# Mutating a nanobody against a transglycosylase SLT domain-containing protein

The target is a transglycosylase SLT domain-containing protein from Gammaproteobacteria, possibly just one domain of it.

Target sequence: MKGVAFGISLSLIPLSSMAADCFDMAGRDYKIDPDLLRAISWQESRFKIDAIGRNPVTGYGSGLMQIDSQHFNELSRYGIKPDHLLSDACLNIYTGAYYLAQA

Starting nanobody (the binder), numbered sequentially along the chain: QVQLVESGGGLVQPGGSLRLSCAASGFTFSIQIMSWVRQAPGEGFEWVSSIFGRRVRLDGDSAKGRFTTSRDDAKNTLYLQMSNLQPEDTGVYYCATLLSFYDGGYYDSWGQGTQVTVSS

Predicted starting complex, target first:
Amino acid sequence: MKGVAFGISLSLIPLSSMAADCFDMAGRDYKIDPDLLRAISWQESRFKIDAIGRNPVTGYGSGLMQIDSQHFNELSRYGIKPDHLLSDACLNIYTGAYYLAQA
Amino acid sequence: QVQLVESGGGLVQPGGSLRLSCAASGFTFSIQIMSWVRQAPGEGFEWVSSIFGRRVRLDGDSAKGRFTTSRDDAKNTLYLQMSNLQPEDTGVYYCATLLSFYDGGYYDSWGQGTQVTVSS
């Protein structure tokens, strides 16, 4: 019975479900192929939610989509704090999709 | 040209409810992050909430549990459903978006605001 975890996967289900669902949801909302978003996340962070990509001169990338620190002033006006981009997978994916849709 | 027009404000008693609307035009509404911001008399601006697409909402402390932000991209309209209003919620409510970083020719875009007054 060990490892069945009943609904114990509940803590895993929200995390896994949120990340997987959010590529599809962001793709629908921004009209971007969800598999492109997944490919970017794999290339940028290897799907690590807390990844930091260094650029000590101009900034750094944060999280799944490696959101560039140059965007932090804009994002803060929407209530997004930099550490949210390292802890909230869905927010990070949506933020990445938002900037792709703008380009 | 960008235009944001808020409506739905008014006078309500404490504990009451209001639904604010923001009609948007002049930009691609469906891809923009949209926000509600408020200003109480004699105070600075307070961020209330933001919404990404249809599903991702960020709520300020004043909004959690009482206010729900939503959008209808077919109507280019942002909504704020407010419940259990209290006197400290009194102020002018604005919808806003940040276009300047991407479009190069835009600054922050605001509506004219709608007055919400909570008083017995």

All structures and outcomes here are computed rather than measured, with a model's score for the interface standing in for binding.

1. Problem: The binder's Thr97, in CDR3, only grazes target Tyr78. What does Thr97→Asn do?

Solution: The predicted effect is negative, and the starting design remains the running best. The model cannot place this mutant confidently on the target. So faint a contact does not explain the loss, though threonine's branched side chain may help support the base of the loop.

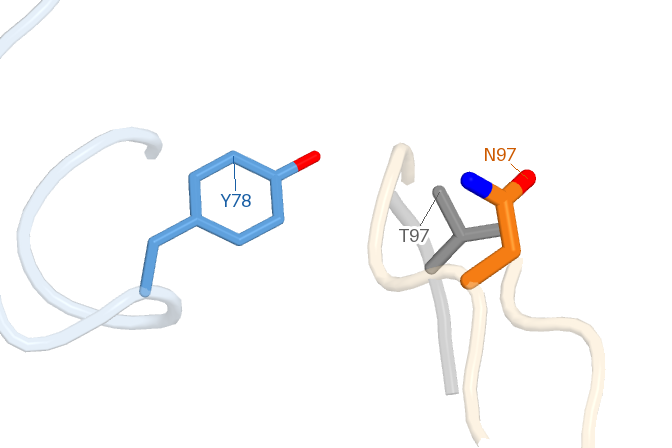
Thr97→Asn beside target Tyr78, with the old side chain in gray, the new one in orange and the target's residues in blue. The close-ups each come from a single predicted structure, whose polar contacts are dashed; the text follows the consensus of the predictions, so the two can differ.

2. Problem: The binder's Gly53, in CDR2, lightly brushes target Asp29, Tyr30 and Tyr94. How does Gly53→Leu fare?

Solution: The mutant is inferior by the score, has no reliable docked structure and is dropped. Leucine may be too bulky here, or the loop may need backbone angles that glycine adopts most easily.

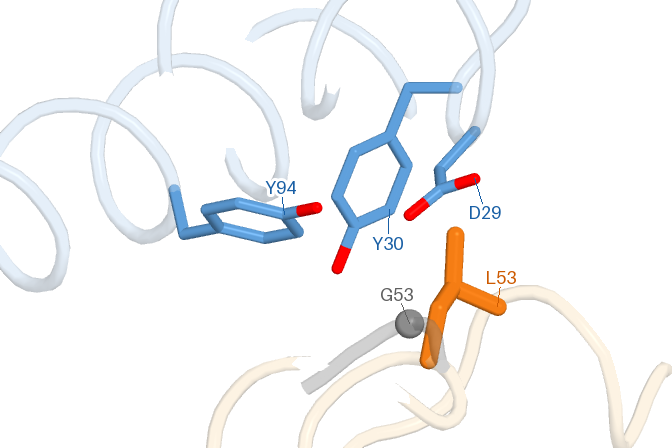
Gly53→Leu with target Asp29, Tyr30 and Tyr94.

3. Problem: The binder's Ser50, in CDR2, rests against target Tyr78 and hydrogen-bonds to its backbone. What follows from Ser50→Met?

Solution: The predicted effect is about neutral, so serine stays. Methionine gives up the hydrogen bond but packs against target Tyr78 and Ile80. Elsewhere, binder Phe52 reaches target Tyr98, and binder Tyr106 meets target Glu74. The added packing may just offset the lost bond.

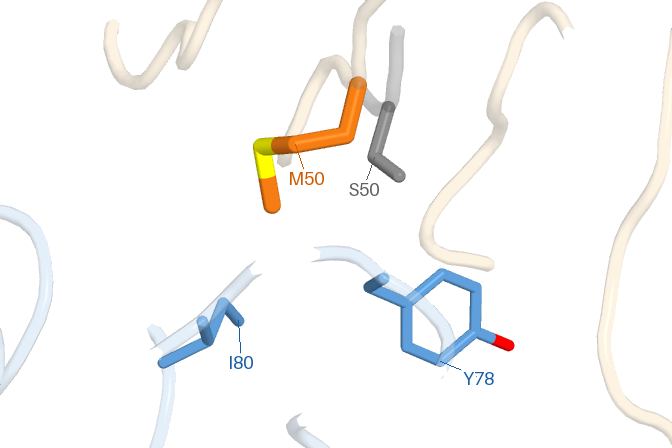
Ser50→Met with target Tyr78 and Ile80.

4. Problem: The same Ser50 still lies against target Tyr78, bonded to its backbone. How does Ser50→Ile compare?

Solution: By the score it is inferior, with no dependable placement, and serine again stays. Because flexible methionine is tolerated, hydrophobicity is an unlikely cause. Isoleucine branches right beside the backbone and may crowd the site.

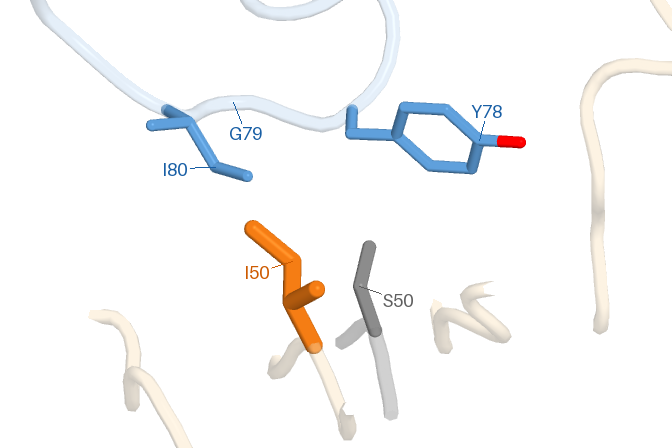
Ser50→Ile with target Tyr78, Gly79 and Ile80.

5. Problem: The binder's Tyr102, in CDR3, has no consistent contact with the target. What is the effect of Tyr102→Arg?

Solution: The predicted effect is strongly positive, and this mutant becomes the running best. Arginine lies against target Glu74, forms a salt bridge with it and hydrogen-bonds to target Tyr98 and Gln102. Next door, binder Asp103 gains hydrogen bonds to target His71 and Asn73, although it also nears the like-charged Glu74. Binder Leu58 loses touch with target Leu91. A long, positive side chain probably anchors CDR3 on this acidic and polar patch.

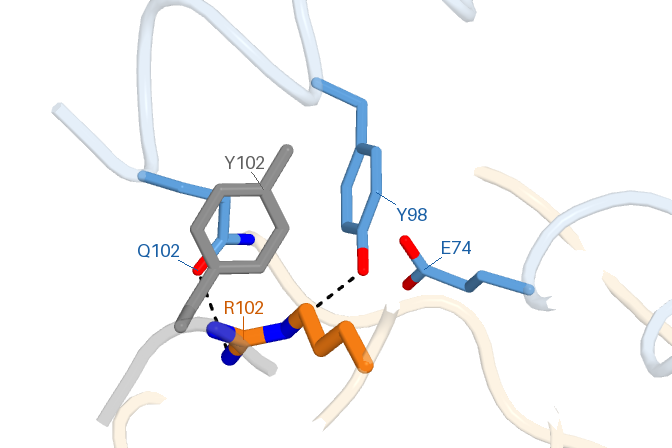
Tyr102→Arg with target Glu74, Tyr98 and Gln102, the old binder overlaid on the new pose.

6. Problem: The binder's Arg102 now pairs with target Glu74 and hydrogen-bonds to target Tyr98 and Gln102. What happens with Arg102→Ala?

Solution: This mutant is far inferior by the score, and the model finds no convincing way to dock it. Arginine is kept. A methyl group offers neither charge nor hydrogen bonds, which suggests that the previous gain comes from adding arginine and not simply from removing tyrosine.

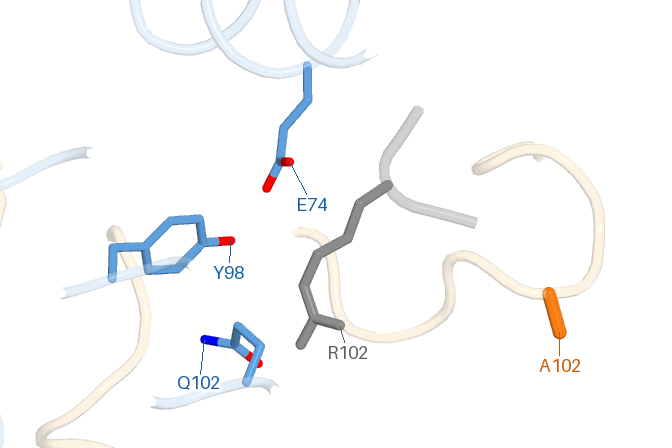
Arg102→Ala overlaid on the earlier design's pose, with target Glu74, Tyr98 and Gln102.

7. Problem: The binder's Arg54, in CDR2, engages target Asp29 through a salt bridge and a backbone hydrogen bond. What does Arg54→Lys change?

Solution: The score is essentially level, and the running best stands. Lysine keeps the backbone bond and packs against Asp29, while binder Arg55 takes over the salt bridge. Binder Arg102 loses its bond to target Tyr98. The neighboring arginine seems able to cover for the lost ion pair.

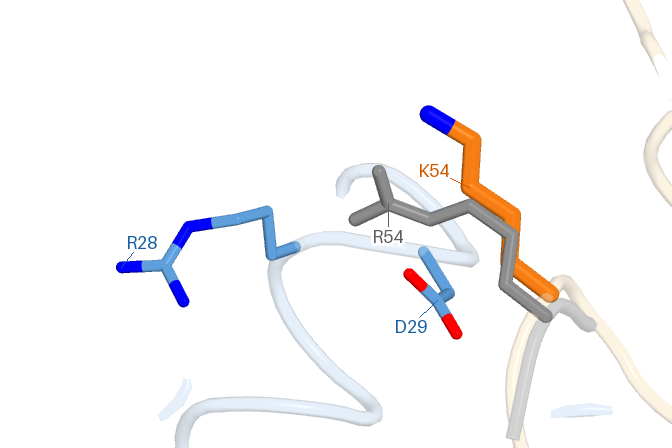
Arg54→Lys with target Arg28 and Asp29.

8. Problem: The binder's Phe52, in CDR2, sits against target Ile80, Leu91, Tyr94 and Thr95. How does Phe52→Ser perform?

Solution: A large negative effect is predicted, with no trustworthy model of the complex, so the mutation is discarded. Small, polar serine probably leaves this mostly hydrophobic patch unfilled.

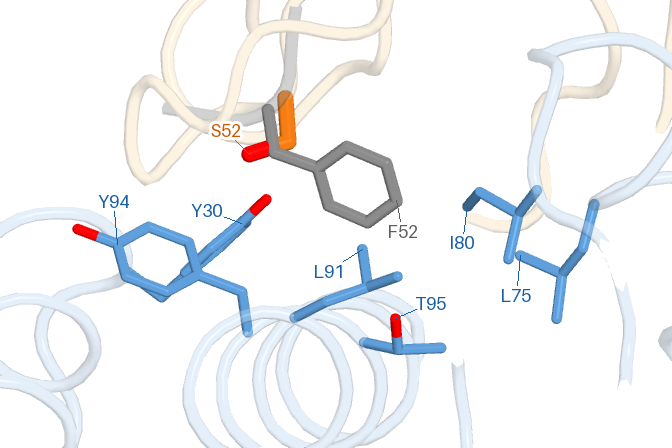
Phe52→Ser overlaid on the earlier design's pose, with target residues including Ile80, Leu91, Tyr94 and Thr95.

9. Problem: The binder's Leu98, in CDR3, packs against target Glu74, Arg77 and Tyr78 and makes a backbone hydrogen bond to Tyr78. What comes of Leu98→Val?

Solution: Valine is much inferior by the score, and its placement is uncertain. Leucine stays. Valine is also hydrophobic, but with one carbon fewer it may fall short of this stretch of target helix.

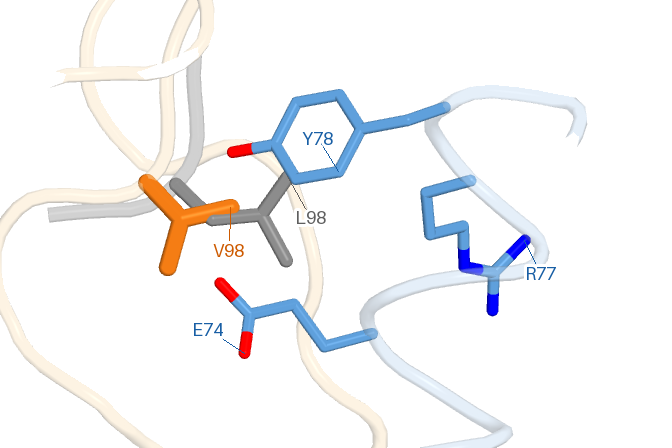
Leu98→Val with target Glu74, Arg77 and Tyr78.

10. Problem: The binder's Phe52 still covers target Ile80, Leu91, Tyr94 and Thr95. What does Phe52→Gly do?

Solution: The predicted effect is sharply negative, no clear docking emerges, and the running best is unchanged. Glycine has no hydroxyl to bury yet fares much like serine, pointing to lost hydrophobic bulk as the shared cause.

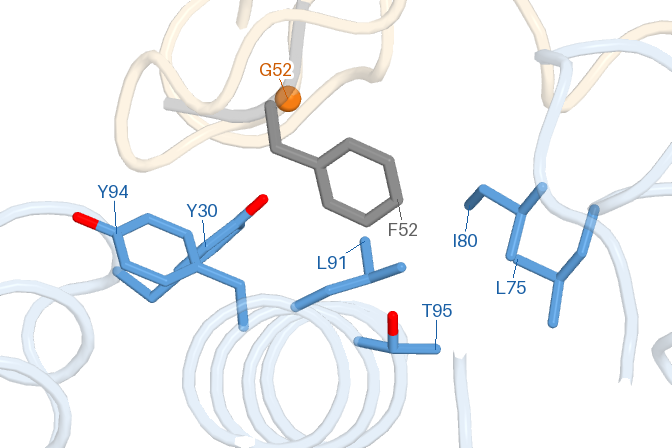
Phe52→Gly overlaid on the earlier design's pose, with target residues including Ile80, Leu91, Tyr94 and Thr95.

11. Problem: The binder's Gly104, in CDR3, only skims target Asn73. How does Gly104→Ala fare?

Solution: It is superior by the score and joins Arg102 in the running best. Alanine touches Asn73 just as faintly, and the only new packing is distant, between binder Arg54 and target Asp29. The contacts do not explain the gain, though replacing glycine may steady the loop.

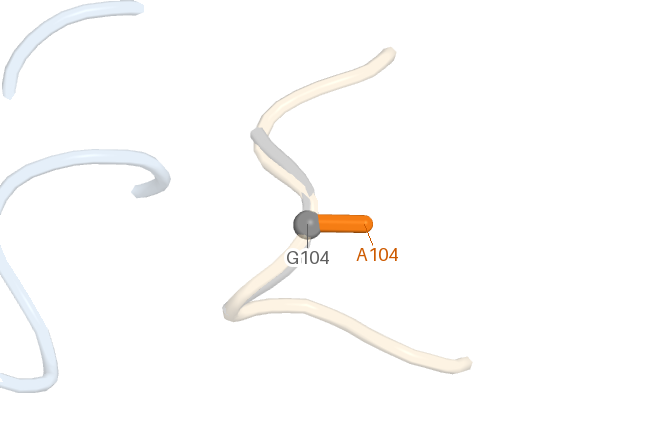
Gly104→Ala, with no target residue near enough to be drawn.

12. Problem: The binder's Phe52 continues to contact target Ile80, Leu91, Tyr94 and Thr95. What is the result of Phe52→Ile?

Solution: The predicted effect is positive, and the running best now carries Ile52, Arg102 and Ala104. Isoleucine packs against only Ile80 and Tyr94, while binder Gly53 gains a backbone hydrogen bond to target Tyr30. It probably supplies the hydrophobic bulk that serine and glycine lack, yet is compact enough to let the loop settle closer.

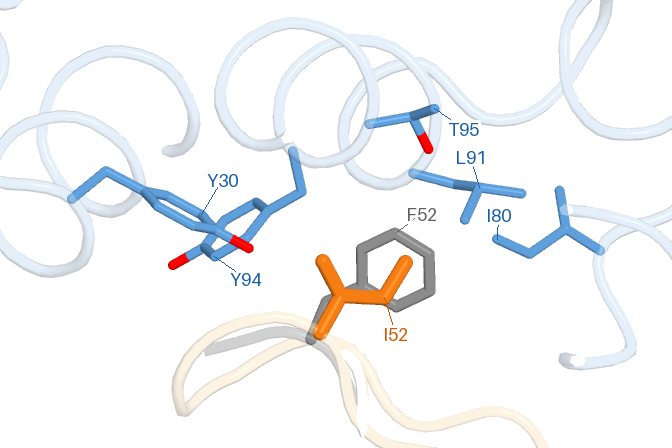
Phe52→Ile with target Tyr30, Ile80, Leu91, Tyr94 and Thr95.

13. Problem: The binder's Leu98 lies along target Glu74, Arg77 and Tyr78, with a backbone bond to Tyr78. How does Leu98→Ile compare?

Solution: The two are about equal by the score, so leucine is retained. Isoleucine reproduces all these contacts, and binder Arg102 regains its bond to target Tyr98. Isoleucine branches as valine does but matches leucine in size, so size appears to matter more than branching here.

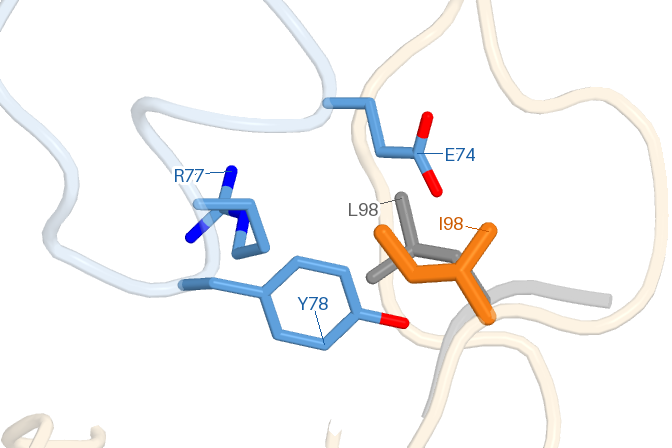
Leu98→Ile with target Glu74, Arg77 and Tyr78.

14. Problem: The binder's Arg102 packs against target Glu74 and Gln102 and forms a salt bridge with Glu74. What follows from Arg102→Ser?

Solution: The effect is predicted to be negative, and arginine stays. Serine scarcely reaches Glu74. Binder Asp103 moves away from Glu74 and loses its backbone bond to target Asn73. Binder Ile33 loses one to target Tyr78, while binder Ile31 gains one to target Gln102. Polarity without length or positive charge seems insufficient.

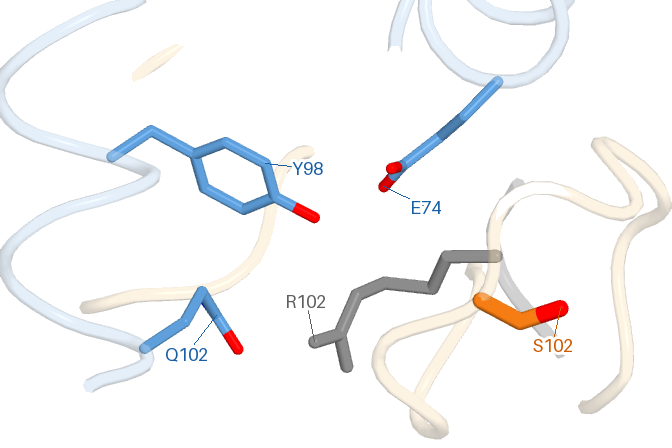
Arg102→Ser with target Glu74, Tyr98 and Gln102.

15. Problem: The binder's Ala104 is in only marginal contact with target Asn73. What does Ala104→Ser do?

Solution: The predicted effect is roughly neutral, and alanine is kept. Serine likewise just brushes Asn73, and either small side chain may restrain the loop more than glycine does. Binder Arg102 loses its salt bridge to target Glu74, and binder Asp103 its backbone bond to Asn73. Why these losses carry no clear cost is unexplained, but the salt bridge may be only part of arginine's value.

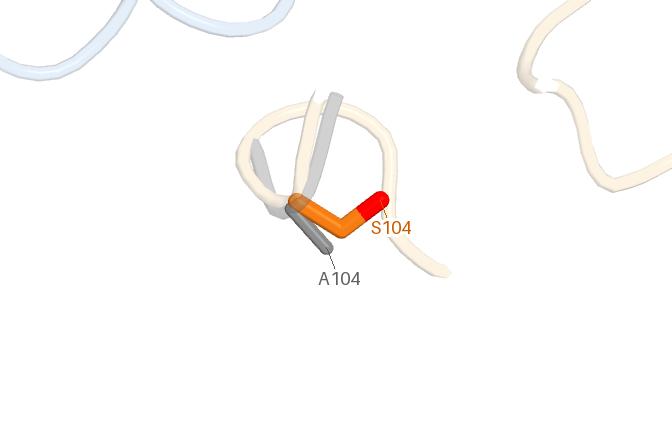
Ala104→Ser, with no target residue within drawing range.

16. Problem: The binder's Arg102 rests against target Gln102 and pairs with target Glu74. How does Arg102→Asp fare?

Solution: The score ranks it inferior, so arginine remains. Aspartate makes no lasting target contact, and binder Asp103 withdraws from Glu74 and loses its bonds to target His71 and Asn73. Aspartate is short, like alanine and serine, and Glu74 may also repel it.

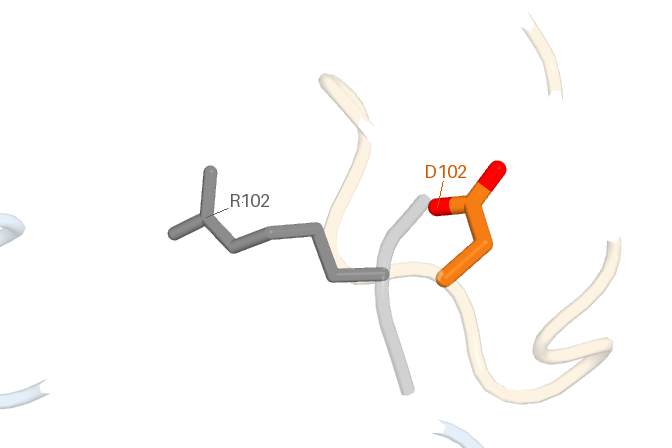
Arg102→Asp, the old binder overlaid on the new pose, with no target residue close enough to show.

The best design overall carries Phe52→Ile/Tyr102→Arg/Gly104→Ala. It is far superior to the start by the score, and its interface is predicted with confidence.

Final sequence: QVQLVESGGGLVQPGGSLRLSCAASGFTFSIQIMSWVRQAPGEGFEWVSSIIGRRVRLDGDSAKGRFTTSRDDAKNTLYLQMSNLQPEDTGVYYCATLLSFRDAGYYDSWGQGTQVTVSS

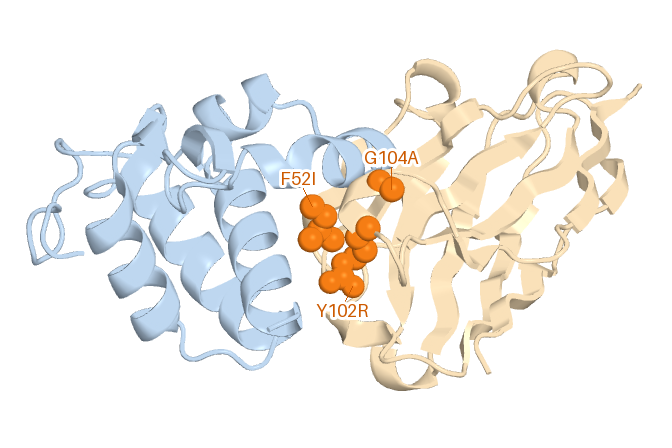
The whole final complex, with the target in pale blue, the binder in pale orange and the side chains that differ from the start as orange spheres.

For this target, the predictions favor a binder that pairs hydrophobic packing with well-placed positive charge. In CDR3, they favor arginine at position 102, reaching target Glu74 and Gln102, over tyrosine or a short residue. Position 98 suits leucine or isoleucine against target Glu74, Arg77 and Tyr78, and position 104 suits alanine or serine.

In CDR2, position 52 does best with isoleucine, ahead of phenylalanine, against target Ile80 and Tyr94. Position 54 accepts arginine or lysine beside target Asp29, and position 50 accepts serine or methionine beside target Tyr78. Binder Ile31, Ile33, Trp47, Val56 and Leu58 add modelled packing but are untested.

On the binder, the predictions argue against serine or glycine at 52, valine at 98, isoleucine at 50, and alanine, serine or aspartate at 102. They also favor keeping Gly53 over leucine and Thr97 over asparagine.